The target is protein ElaA from Pseudomonadota: MTDWICKPHTGLTVPELYALLRLRAQVFVVEQQCCYQDLDGQDLQGATRHLLGWRDGQLAAYCRILDPAIRDGEVAIGRVITAPSARGQGLGHALIQQAMAQARLHWPGTPIYLSAQAHLRHYYGQHGFVAVTGEYLEDDIPHIGMRLDESA

Starting antibody Fv (heavy chain H: and light chain L:, each numbered sequentially; target residues carry no prefix): VH: EVQLVQSGAEVKKPGASVKVSCKASGYTFTDYSMHWVRQAPGQGLEWIGGIYISEDKPKYRQKFQGRVTMTADTSTSTVYMELSSLRSEDTAVYYCARGNSDPSSSLSLSVFDVWGQGTLVTVSS VL: DVQVTQSPSSLSASVGDRVTITCRSSQSNYIDNDPNPVSWYLHKPGKAPQLLIYETSDRASGVPDRFSGSGSGTDFTLTISSLQPEDFATYYCMQLHYSHYTFGQGTKVEIK

This is the structural model for those sequences.
């Protein structure tokens, strides 16, 4: 059972903020062995929201939902991760579905975007995201820009 | 017709460098990436690296980091791969291959859809 | 790093045979351990490699329907339902993981 909490950055407690940043560092910096500035200055801007999935008192899933005022008028979902111990149980798919629901709730009618690592194109495609850019390097990893296709 | 045409065979001595060209035609050059893959005698295919042409940014397999340089010339639609400090184990057929990154294509999955004819590089003492 | 292991390394078969080649990835993605899709290539001596299958199961343009791909977990399969004379070649799977492309070792399909 996963307890989903989605908060504006102004509603995060210090322990919640530390937990999400710790998980981000664990996955994006340590696990991926990628030297880059994960704390990019956007976590505490505008109406940006943080989606946290808790299991047994441990942060098991996380993503960031950037305020569209920061990112070209589109809601940008990013920093999509699960804790290594929570993988293989469909939690990442649940996280993406929760993120999409929260984006629609807080910014109805606004396009939803993400910059996906290119090797994950299929994974996001299962949720209706379609590629809208070619491949490009971001933080030395090939990425592809994707937008949620809300047409039937 | 989409085509990748590579420069001719090279014979080099250990310690030298080789520069192989790959000229693209029949598509919008800057919309795709270009990759280099080699096959040494009796061995399988090995990815060397690639270049993301619109960004002019190469990415190399760690094994080749420091010895390989990939560049693109958009005015001639040509990609170059230069491999330095050659060793006998660098003897191989070198292929260029187009990475399909066109978002309108069902193949925009970071696969190698079009290949050059191959360039034999022989490194012998 | 990611290891992509094919089996068998070689096989002998006759025209008309059903051929199955497997590919196993040592890696999964950081979101859900879902396997990244694979692509399959055909390679004959003196010729360039040819894309056969992408996204694990989709045939590239012009590829006959006797070629099919599938995947379950980290295991992927290329099947040739009825081997033809032009199918005697070496087959490779490939996977993109982060910024690196990794080929399997190859499977040589030889005439019996």
């Amino acid at each position: 059972m996963t307890d989903w909490i989605c908060k504006p950055h102004t509603g995060l407690t210090v322990p919640e903020l530390y937990a999400l940043l710790r998980l981000r560092a664990q996955v994006f910096v340590v696990e991926q062995q990628c030297c880059y500035q994960d704390l990019d200055g956007q976590d505490l801007q505008g109406a940006t929201r943080h989606l946290l999935g808790w299991r047994d008192g441990q942060l098991a899933a996380y993503c960031r939902i950037l305020d569209p005022a920061i990112r070209d008028g589109e809601v940008a979902i990013g920093r999509v991760i699960t804790a290594p111990s929570a993988r293989g149980q469909g939690l990442g798919h649940a996280l993406i579905q929760q993120a999409m629901a929260q984006a629609r709730l807080h910014w109805p009618g606004t396009p939803i975007y993400l910059s996906a690592q290119a090797h994950l194109r299929h994974y996001y495609g299962q949720h209706g995201f379609v590629a809208v850019t070619g491949e490009y390097l971001e933080d030395d990893i090939p990425h592809i820009g994707m937008r949620l296709d809300e047409s039937a | 017709e989409v085509q990748l045409v590579q420069s001719g065979a090279e014979v080099k001595k250990p310690g030298a460098s080789v520069k192989v060209s790959c000229k693209a035609s029949g598509y919008t050059f800057t919309d795709y990436s270009m990759h280099w893959v080699r096959q040494a005698p009796g061995q399988g295919l090995e990815w060397i690296g690639g270049i993301y042409i619109s960004e002019d940014k190469p990415k190399y397999r760690q094994k080749f980091q420091g010895r390989v340089t990939m560049t693109a010339d958009t005015s001639t639609s040509t990609v170059y791969m230069e491999l330095s400090s050659l060793r006998s184990e660098d003897t191989a057929v070198y292929y260029c291959a187009r990475g399909n990154s066109d978002p309108s294509s069902s193949l925009s999955l970071s696969v190698f859809d079009v290949w050059g004819q191959g360039t034999l590089v022989t490194v012998s003492s | 790093d990611v290891q992509v292991t094919q089996s068998p390394s070689s096989l002998s078969a006759s025209v008309g045979d059903r051929v199955t080649i497997t590919c196993r990835s040592s890696q999964s993605n950081y979101i859900d351990n879902d396997p990244n899709p694979v692509s399959w290539y055909l390679h004959k001596p003196g010729k360039a490699p040819q894309l056969l299958i992408y996204e694990t199961s989709d045939r590239a343009s012009g590829v006959p329907d006797r070629f099919s791909g599938s995947g379950s977990g980290t295991d992927f399969t290329l099947t040739i339902s009825s081997l033809q004379p032009e199918d005697f070649a070496t087959y490779y799977c490939m996977q993109l993981h982060y910024s690196h492309y990794t080929f399997g070792q190859g499977t040589k399909v030889e005439i019996k």

All structures and binding effects described here were predicted by computation, and none was measured in a laboratory.

The first step combined H:Tyr52Gly/L:Tyr30Val. H:Tyr52 had rested on target Leu137 and Pro142, while L:Tyr30 lay against Val27, Phe28, Gln32, Ile81 and Leu120 and hydrogen-bonded to Gln117. Against the starting parent, the variant was predicted to bind far more weakly. It could not be placed reliably on the target. Losing aromatic packing is a plausible cause, but the effects of the two swaps could not be separated.

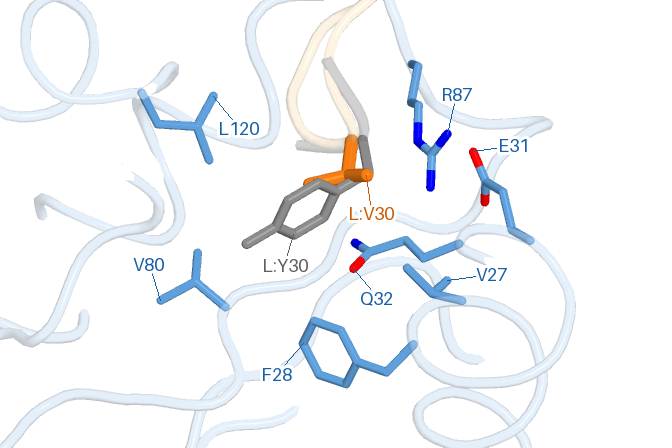
L:Tyr30Val near Val27, Phe28 and Gln32, with the old side chain gray, the new one orange and target residues blue. These views use one predicted model apiece and draw its polar contacts as dashes; the text follows the consensus of the predictions, so the two can differ.

H:Gly99Leu added a side chain at a CDR-H3 position that had no lasting target contact. After the swap, the modelled binder held on far more tightly, and it became the parent. The leucine packed against Glu135, which also gained a hydrogen bond from L:Tyr101. It probably filled empty space and steadied the glutamate for its polar partners.

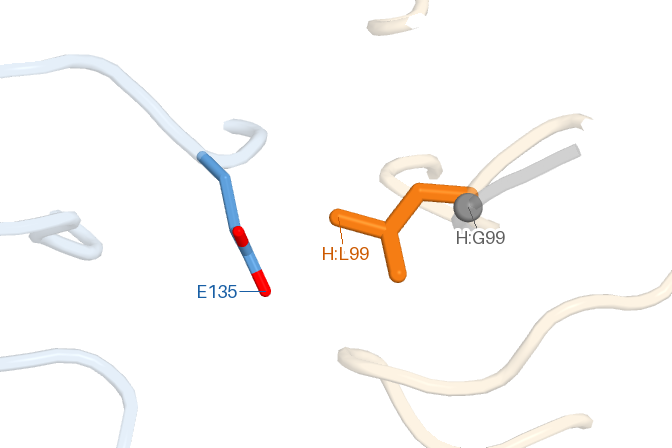
H:Gly99Leu beside target Glu135.

L:Ile31Arg replaced a CDR-L1 residue nestled among Val80, Gly92, Leu120 and Tyr123. The prediction was impaired binding. Arginine hydrogen-bonded to Tyr124 and the backbones of Val80 and Gly88, but gave up packing on Val80 and Gly92 and a backbone bond to Thr82. This largely hydrophobic site seemed to prefer a compact, uncharged side chain.

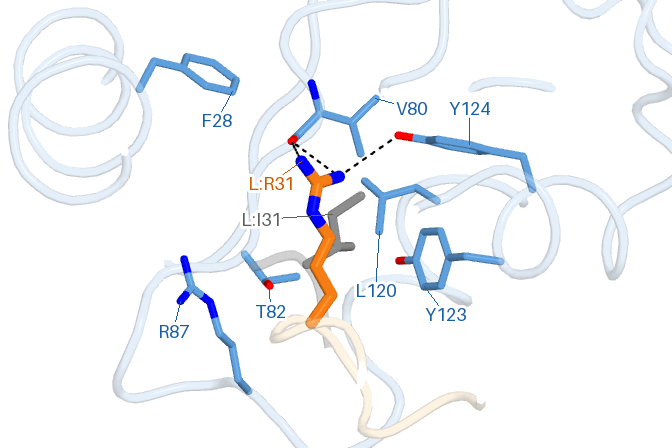
L:Ile31Arg among target Val80, Thr82, Leu120, Tyr123 and Tyr124.

L:Tyr30Pro removed the aromatic ring that reached Val27, Phe28, Gln32, Ile81, Gln117, His119 and Leu120. The swap did essentially nothing to predicted binding, and the parent stayed. Proline kept only the backbone hydrogen bond to Arg87 and the packing on His119. Either the ring contributed less than its contacts suggested, or a stiffer loop made up for its loss.

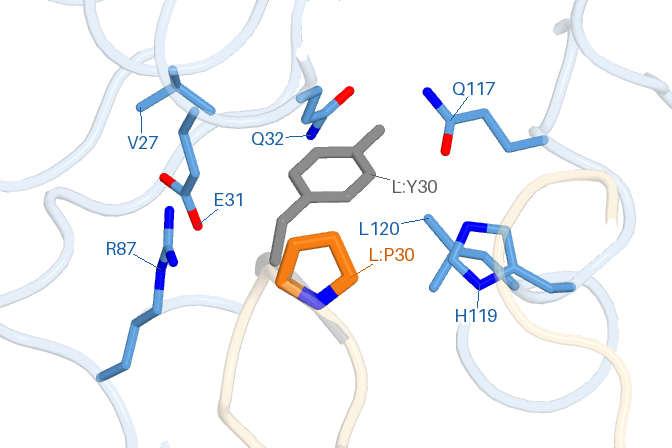
L:Tyr30Pro with target Gln32, Arg87, Gln117 and His119.

L:His100Asp changed a CDR-L3 residue with no regular partner on the target. Compared with the parent, the variant was computed to bind more tightly, and it was carried forward. Aspartate found no regular partner either. Elsewhere, H:Tyr52 gained packing on Glu135 and H:Lys57 lost a salt bridge to Asp140, but the contacts did not explain the gain.

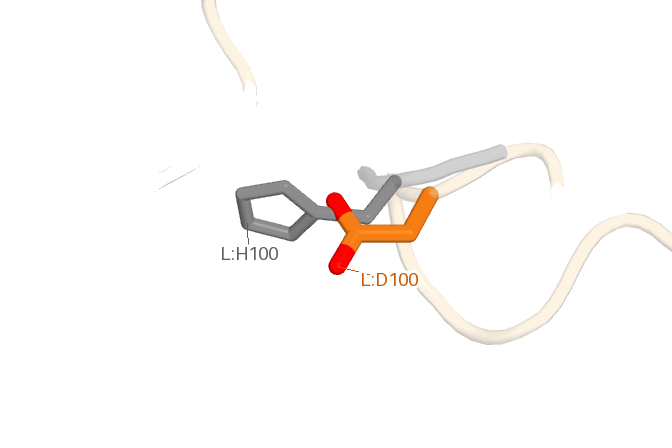
L:His100Asp, with no target residue near enough to be drawn.

L:Asn29Ile put a hydrophobic side chain where asparagine had leaned on Leu120. Afterwards the binder was expected to hold on about as tightly as the parent, which was retained. Isoleucine reached Tyr123 as well, but neighbouring L:Tyr30 lost contact with Ile81 and Gln117, so the changes may have cancelled.

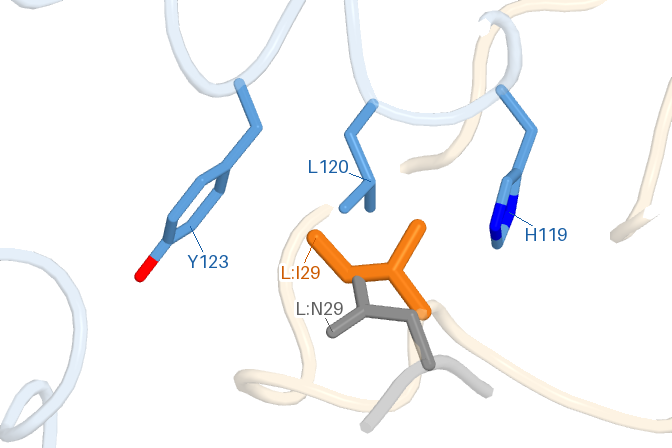
L:Asn29Ile near target His119, Leu120 and Tyr123.

H:Glu55Gln neutralized a CDR-H2 residue lying against Tyr136. The calculation gave improved binding, and the swap was kept. Glutamine still met Tyr136, and it also packed on Leu137 and hydrogen-bonded to its backbone. An amide can donate a hydrogen bond and avoids charge repulsion, which likely suited a stretch containing Glu135 and Asp140.

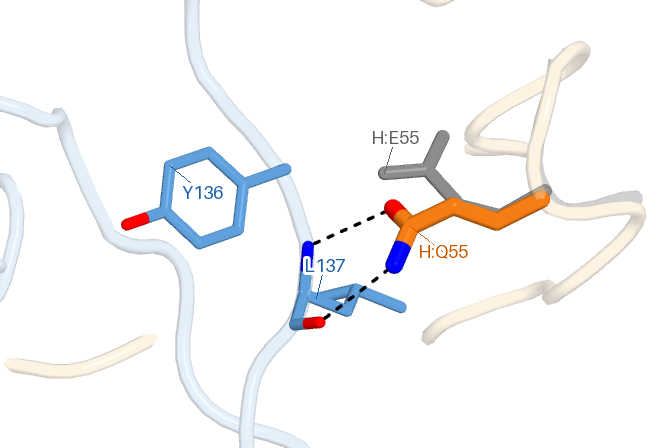
H:Glu55Gln beside target Tyr136 and Leu137.

H:Tyr52Met replaced a tyrosine that now hydrogen-bonded to Glu135 and lay along Glu135, Tyr136 and Leu137. This reduced predicted binding. Methionine touched Glu135, Leu137 and Pro142, but lost Tyr136 and the hydrogen bond. Hydrophobic bulk alone apparently could not stand in for a flat ring bearing a hydroxyl.

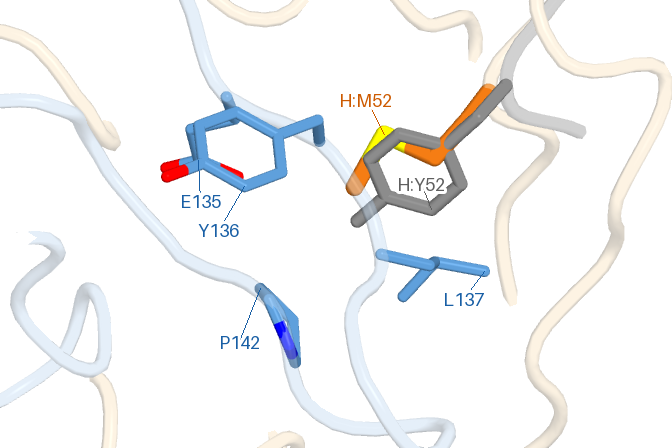
H:Tyr52Met with target Glu135, Tyr136, Leu137 and Pro142.

H:Leu99Arg/L:Tyr30Gln changed both the leucine on Glu135 and the broadly packed CDR-L1 tyrosine. Relative to the parent, the variant was predicted to bind more weakly. Arginine formed a salt bridge with Glu135, but H:Tyr52 and H:Ser110 lost their hydrogen bonds to it, and L:Gln30 kept only the backbone bond to Arg87. Either disruption could have outweighed the new charge pair.

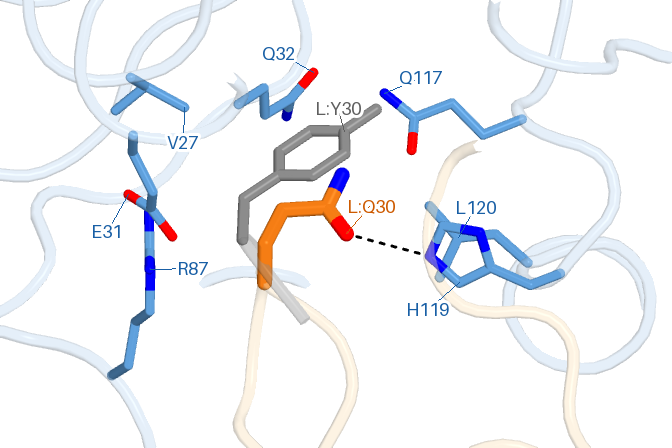
L:Tyr30Gln near target Gln32, Arg87 and Gln117.

H:Leu99Gly took the leucine off Glu135 and restored the starting residue. In the model, the binder then held on more loosely than the parent. Glycine made no lasting contact, and H:Tyr52 lost its bond to Glu135 and its packing on Tyr136. This supported the idea that leucine helped organize the site, and it stayed.

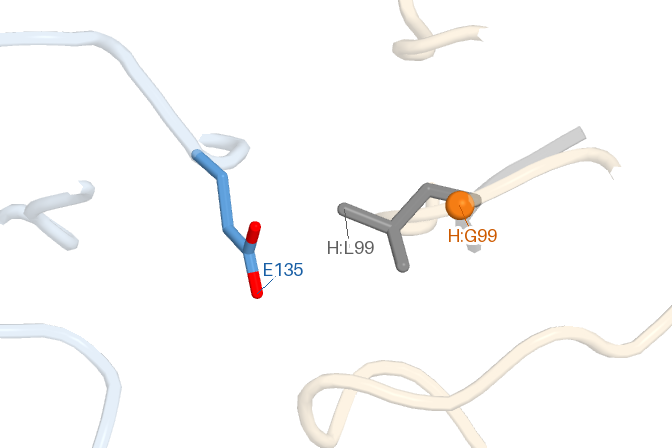
H:Leu99Gly beside target Glu135.

H:Lys57Trp enlarged a CDR-H2 residue that only grazed Leu137. Computed binding was essentially unaltered, and the swap was not kept. Tryptophan packed on Leu137 and Asp140 and hydrogen-bonded to the latter, while H:Lys59 gained a salt bridge there. These gains may have been offset as H:Pro103 lost Ala131 and Val132 and H:Lys59 left Leu137.

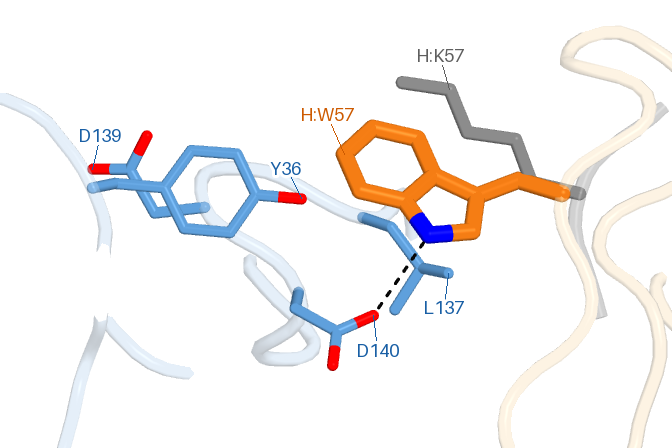
H:Lys57Trp near target Tyr36, Leu137, Asp139 and Asp140.

H:Leu109Thr/L:Tyr30Pro shortened a CDR-H3 residue resting on Arg121 and Ile144 and again removed the ring that spanned Phe28, Gln117 and their neighbours. The pair had no clear effect on predicted binding, so the parent stood. Threonine merely brushed Arg121, and proline held Arg87 and His119 as before. The packing of H:Leu109 appeared dispensable, at least in this combination.

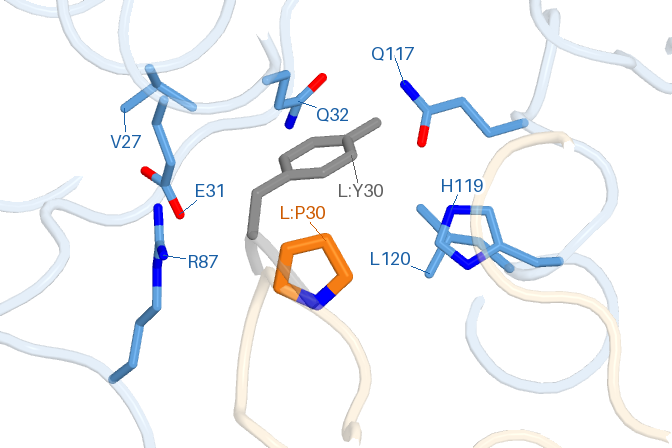
L:Tyr30Pro with target Arg87, His119 and Leu120.

H:Ser110Arg replaced a small CDR-H3 residue hydrogen-bonded to Glu135. Set against the parent, this variant was predicted to bind far more weakly. Arginine lay on Ala118 without pairing with the glutamate, and L:Glu55 lost its salt bridge to Arg121. The new side chain was probably too long for the site and brought positive charge close to Arg121.

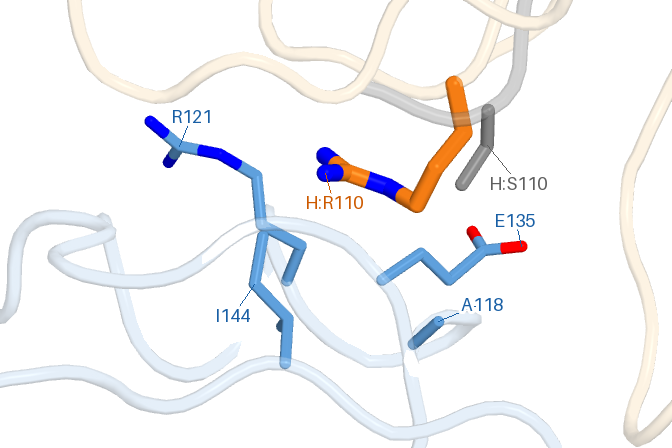
H:Ser110Arg among target Ala118, Arg121, Glu135 and Ile144.

H:Tyr52Asn put a short amide in place of the ring covering Glu135, Tyr136 and Leu137. After this swap, the modelled hold was looser than the parent's. Asparagine hydrogen-bonded to the Glu135 backbone but supplied none of the packing. Together with the methionine result, this suggested that the position needed both packing surface and a polar tip.

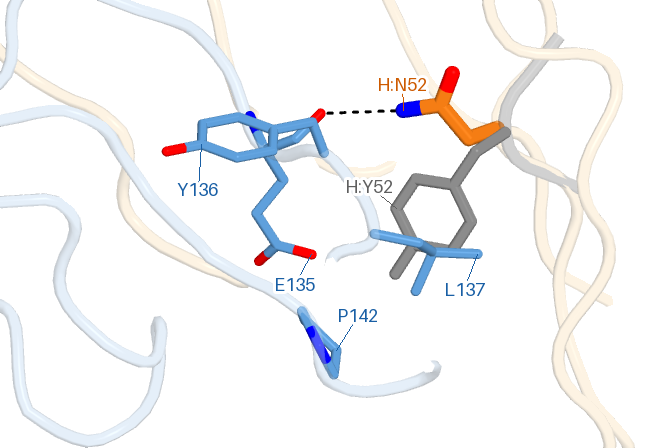
H:Tyr52Asn with target Glu135, Tyr136, Leu137 and Pro142.

L:Tyr98Gln removed a CDR-L3 ring that sat against Gln32 and His119. The model returned roughly unchanged binding, and the parent was kept. Glutamine touched Ile141 instead, and H:Lys59 gained a salt bridge to Asp140, perhaps compensating for the lost ring.

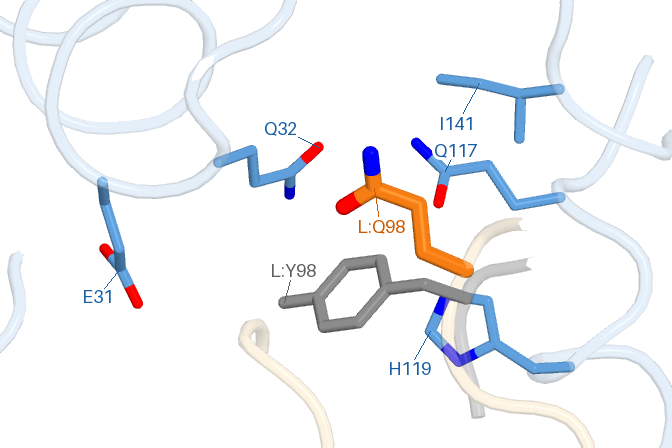
L:Tyr98Gln near target Gln32, His119 and Ile141.

H:Ser33Val/L:Tyr30Pro changed a CDR-H1 serine with no persistent target contact, along with the tyrosine lying between Phe28, Gln32 and Leu120. The pair enhanced predicted binding and was adopted. Valine lightly touched Glu135, proline retained Arg87 and His119, and L:Tyr98 gained packing on Gln117 and a backbone bond to His119. Since proline alone had been neutral in an earlier parent, valine may have helped by enclosing Glu135, but it was never tested alone.

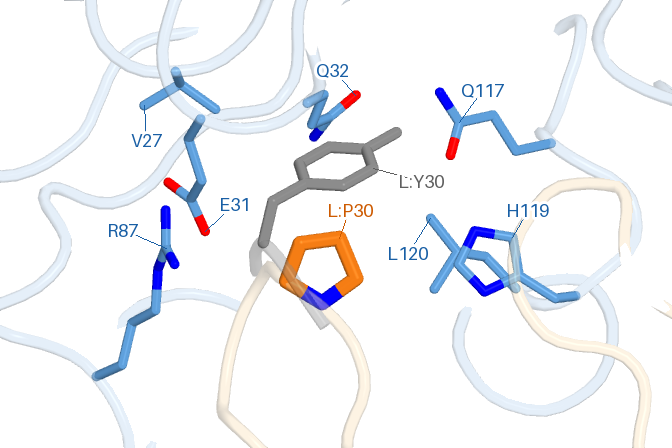
L:Tyr30Pro near target Arg87, Gln117 and His119.

The best design carried H:Ser33Val/H:Glu55Gln/H:Gly99Leu/L:Tyr30Pro/L:His100Asp. Its interface was modelled with confidence, and it was predicted to bind far better than the start.

Its sequence: VH: EVQLVQSGAEVKKPGASVKVSCKASGYTFTDYVMHWVRQAPGQGLEWIGGIYISQDKPKYRQKFQGRVTMTADTSTSTVYMELSSLRSEDTAVYYCARLNSDPSSSLSLSVFDVWGQGTLVTVSS VL: DVQVTQSPSSLSASVGDRVTITCRSSQSNPIDNDPNPVSWYLHKPGKAPQLLIYETSDRASGVPDRFSGSGSGTDFTLTISSLQPEDFATYYCMQLHYSDYTFGQGTKVEIK

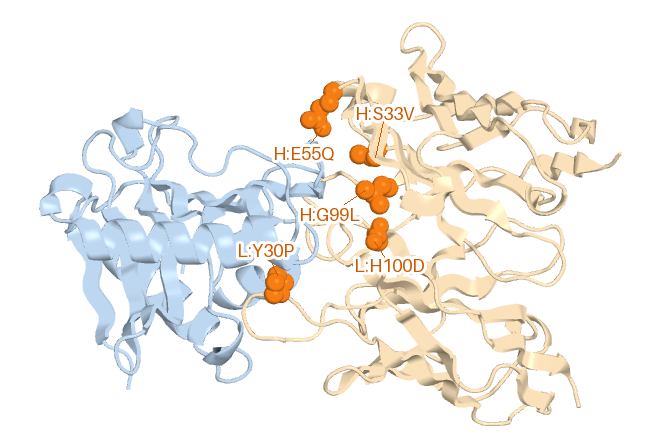
The whole final complex, with the target pale blue, the binder pale orange and side chains that differ from the start as orange spheres.

The predictions favored a snug, uncharged surround for target Glu135: leucine at H:99, tyrosine at H:52 and a small serine at H:110, with L:Tyr101 adding a hydrogen bond and H:Val33 possibly helping. Next to it, they preferred glutamine to glutamate at H:55, against Tyr136 and Leu137.

On the light chain, they favored isoleucine over arginine at L:31, among Val80, Leu120 and Tyr123, and aspartate at L:100 for reasons that remained unclear. L:Asp32 bonded to the backbone of the helix at Leu91 to His93, and L:Glu55 paired with Arg121, although neither was varied. The swaps at L:29, L:98, H:57 and H:109 were tolerated, as was proline at L:30, so extensive contact did not by itself mark a residue as essential.

The predictions argued against arginine at H:110 or L:31, against glycine at H:99 and against giving up the tyrosine at H:52. Arginine at H:99, tried only in a pair, remained suspect. Around Glu135, close fit and hydrogen bonds appeared to serve better than an opposing charge.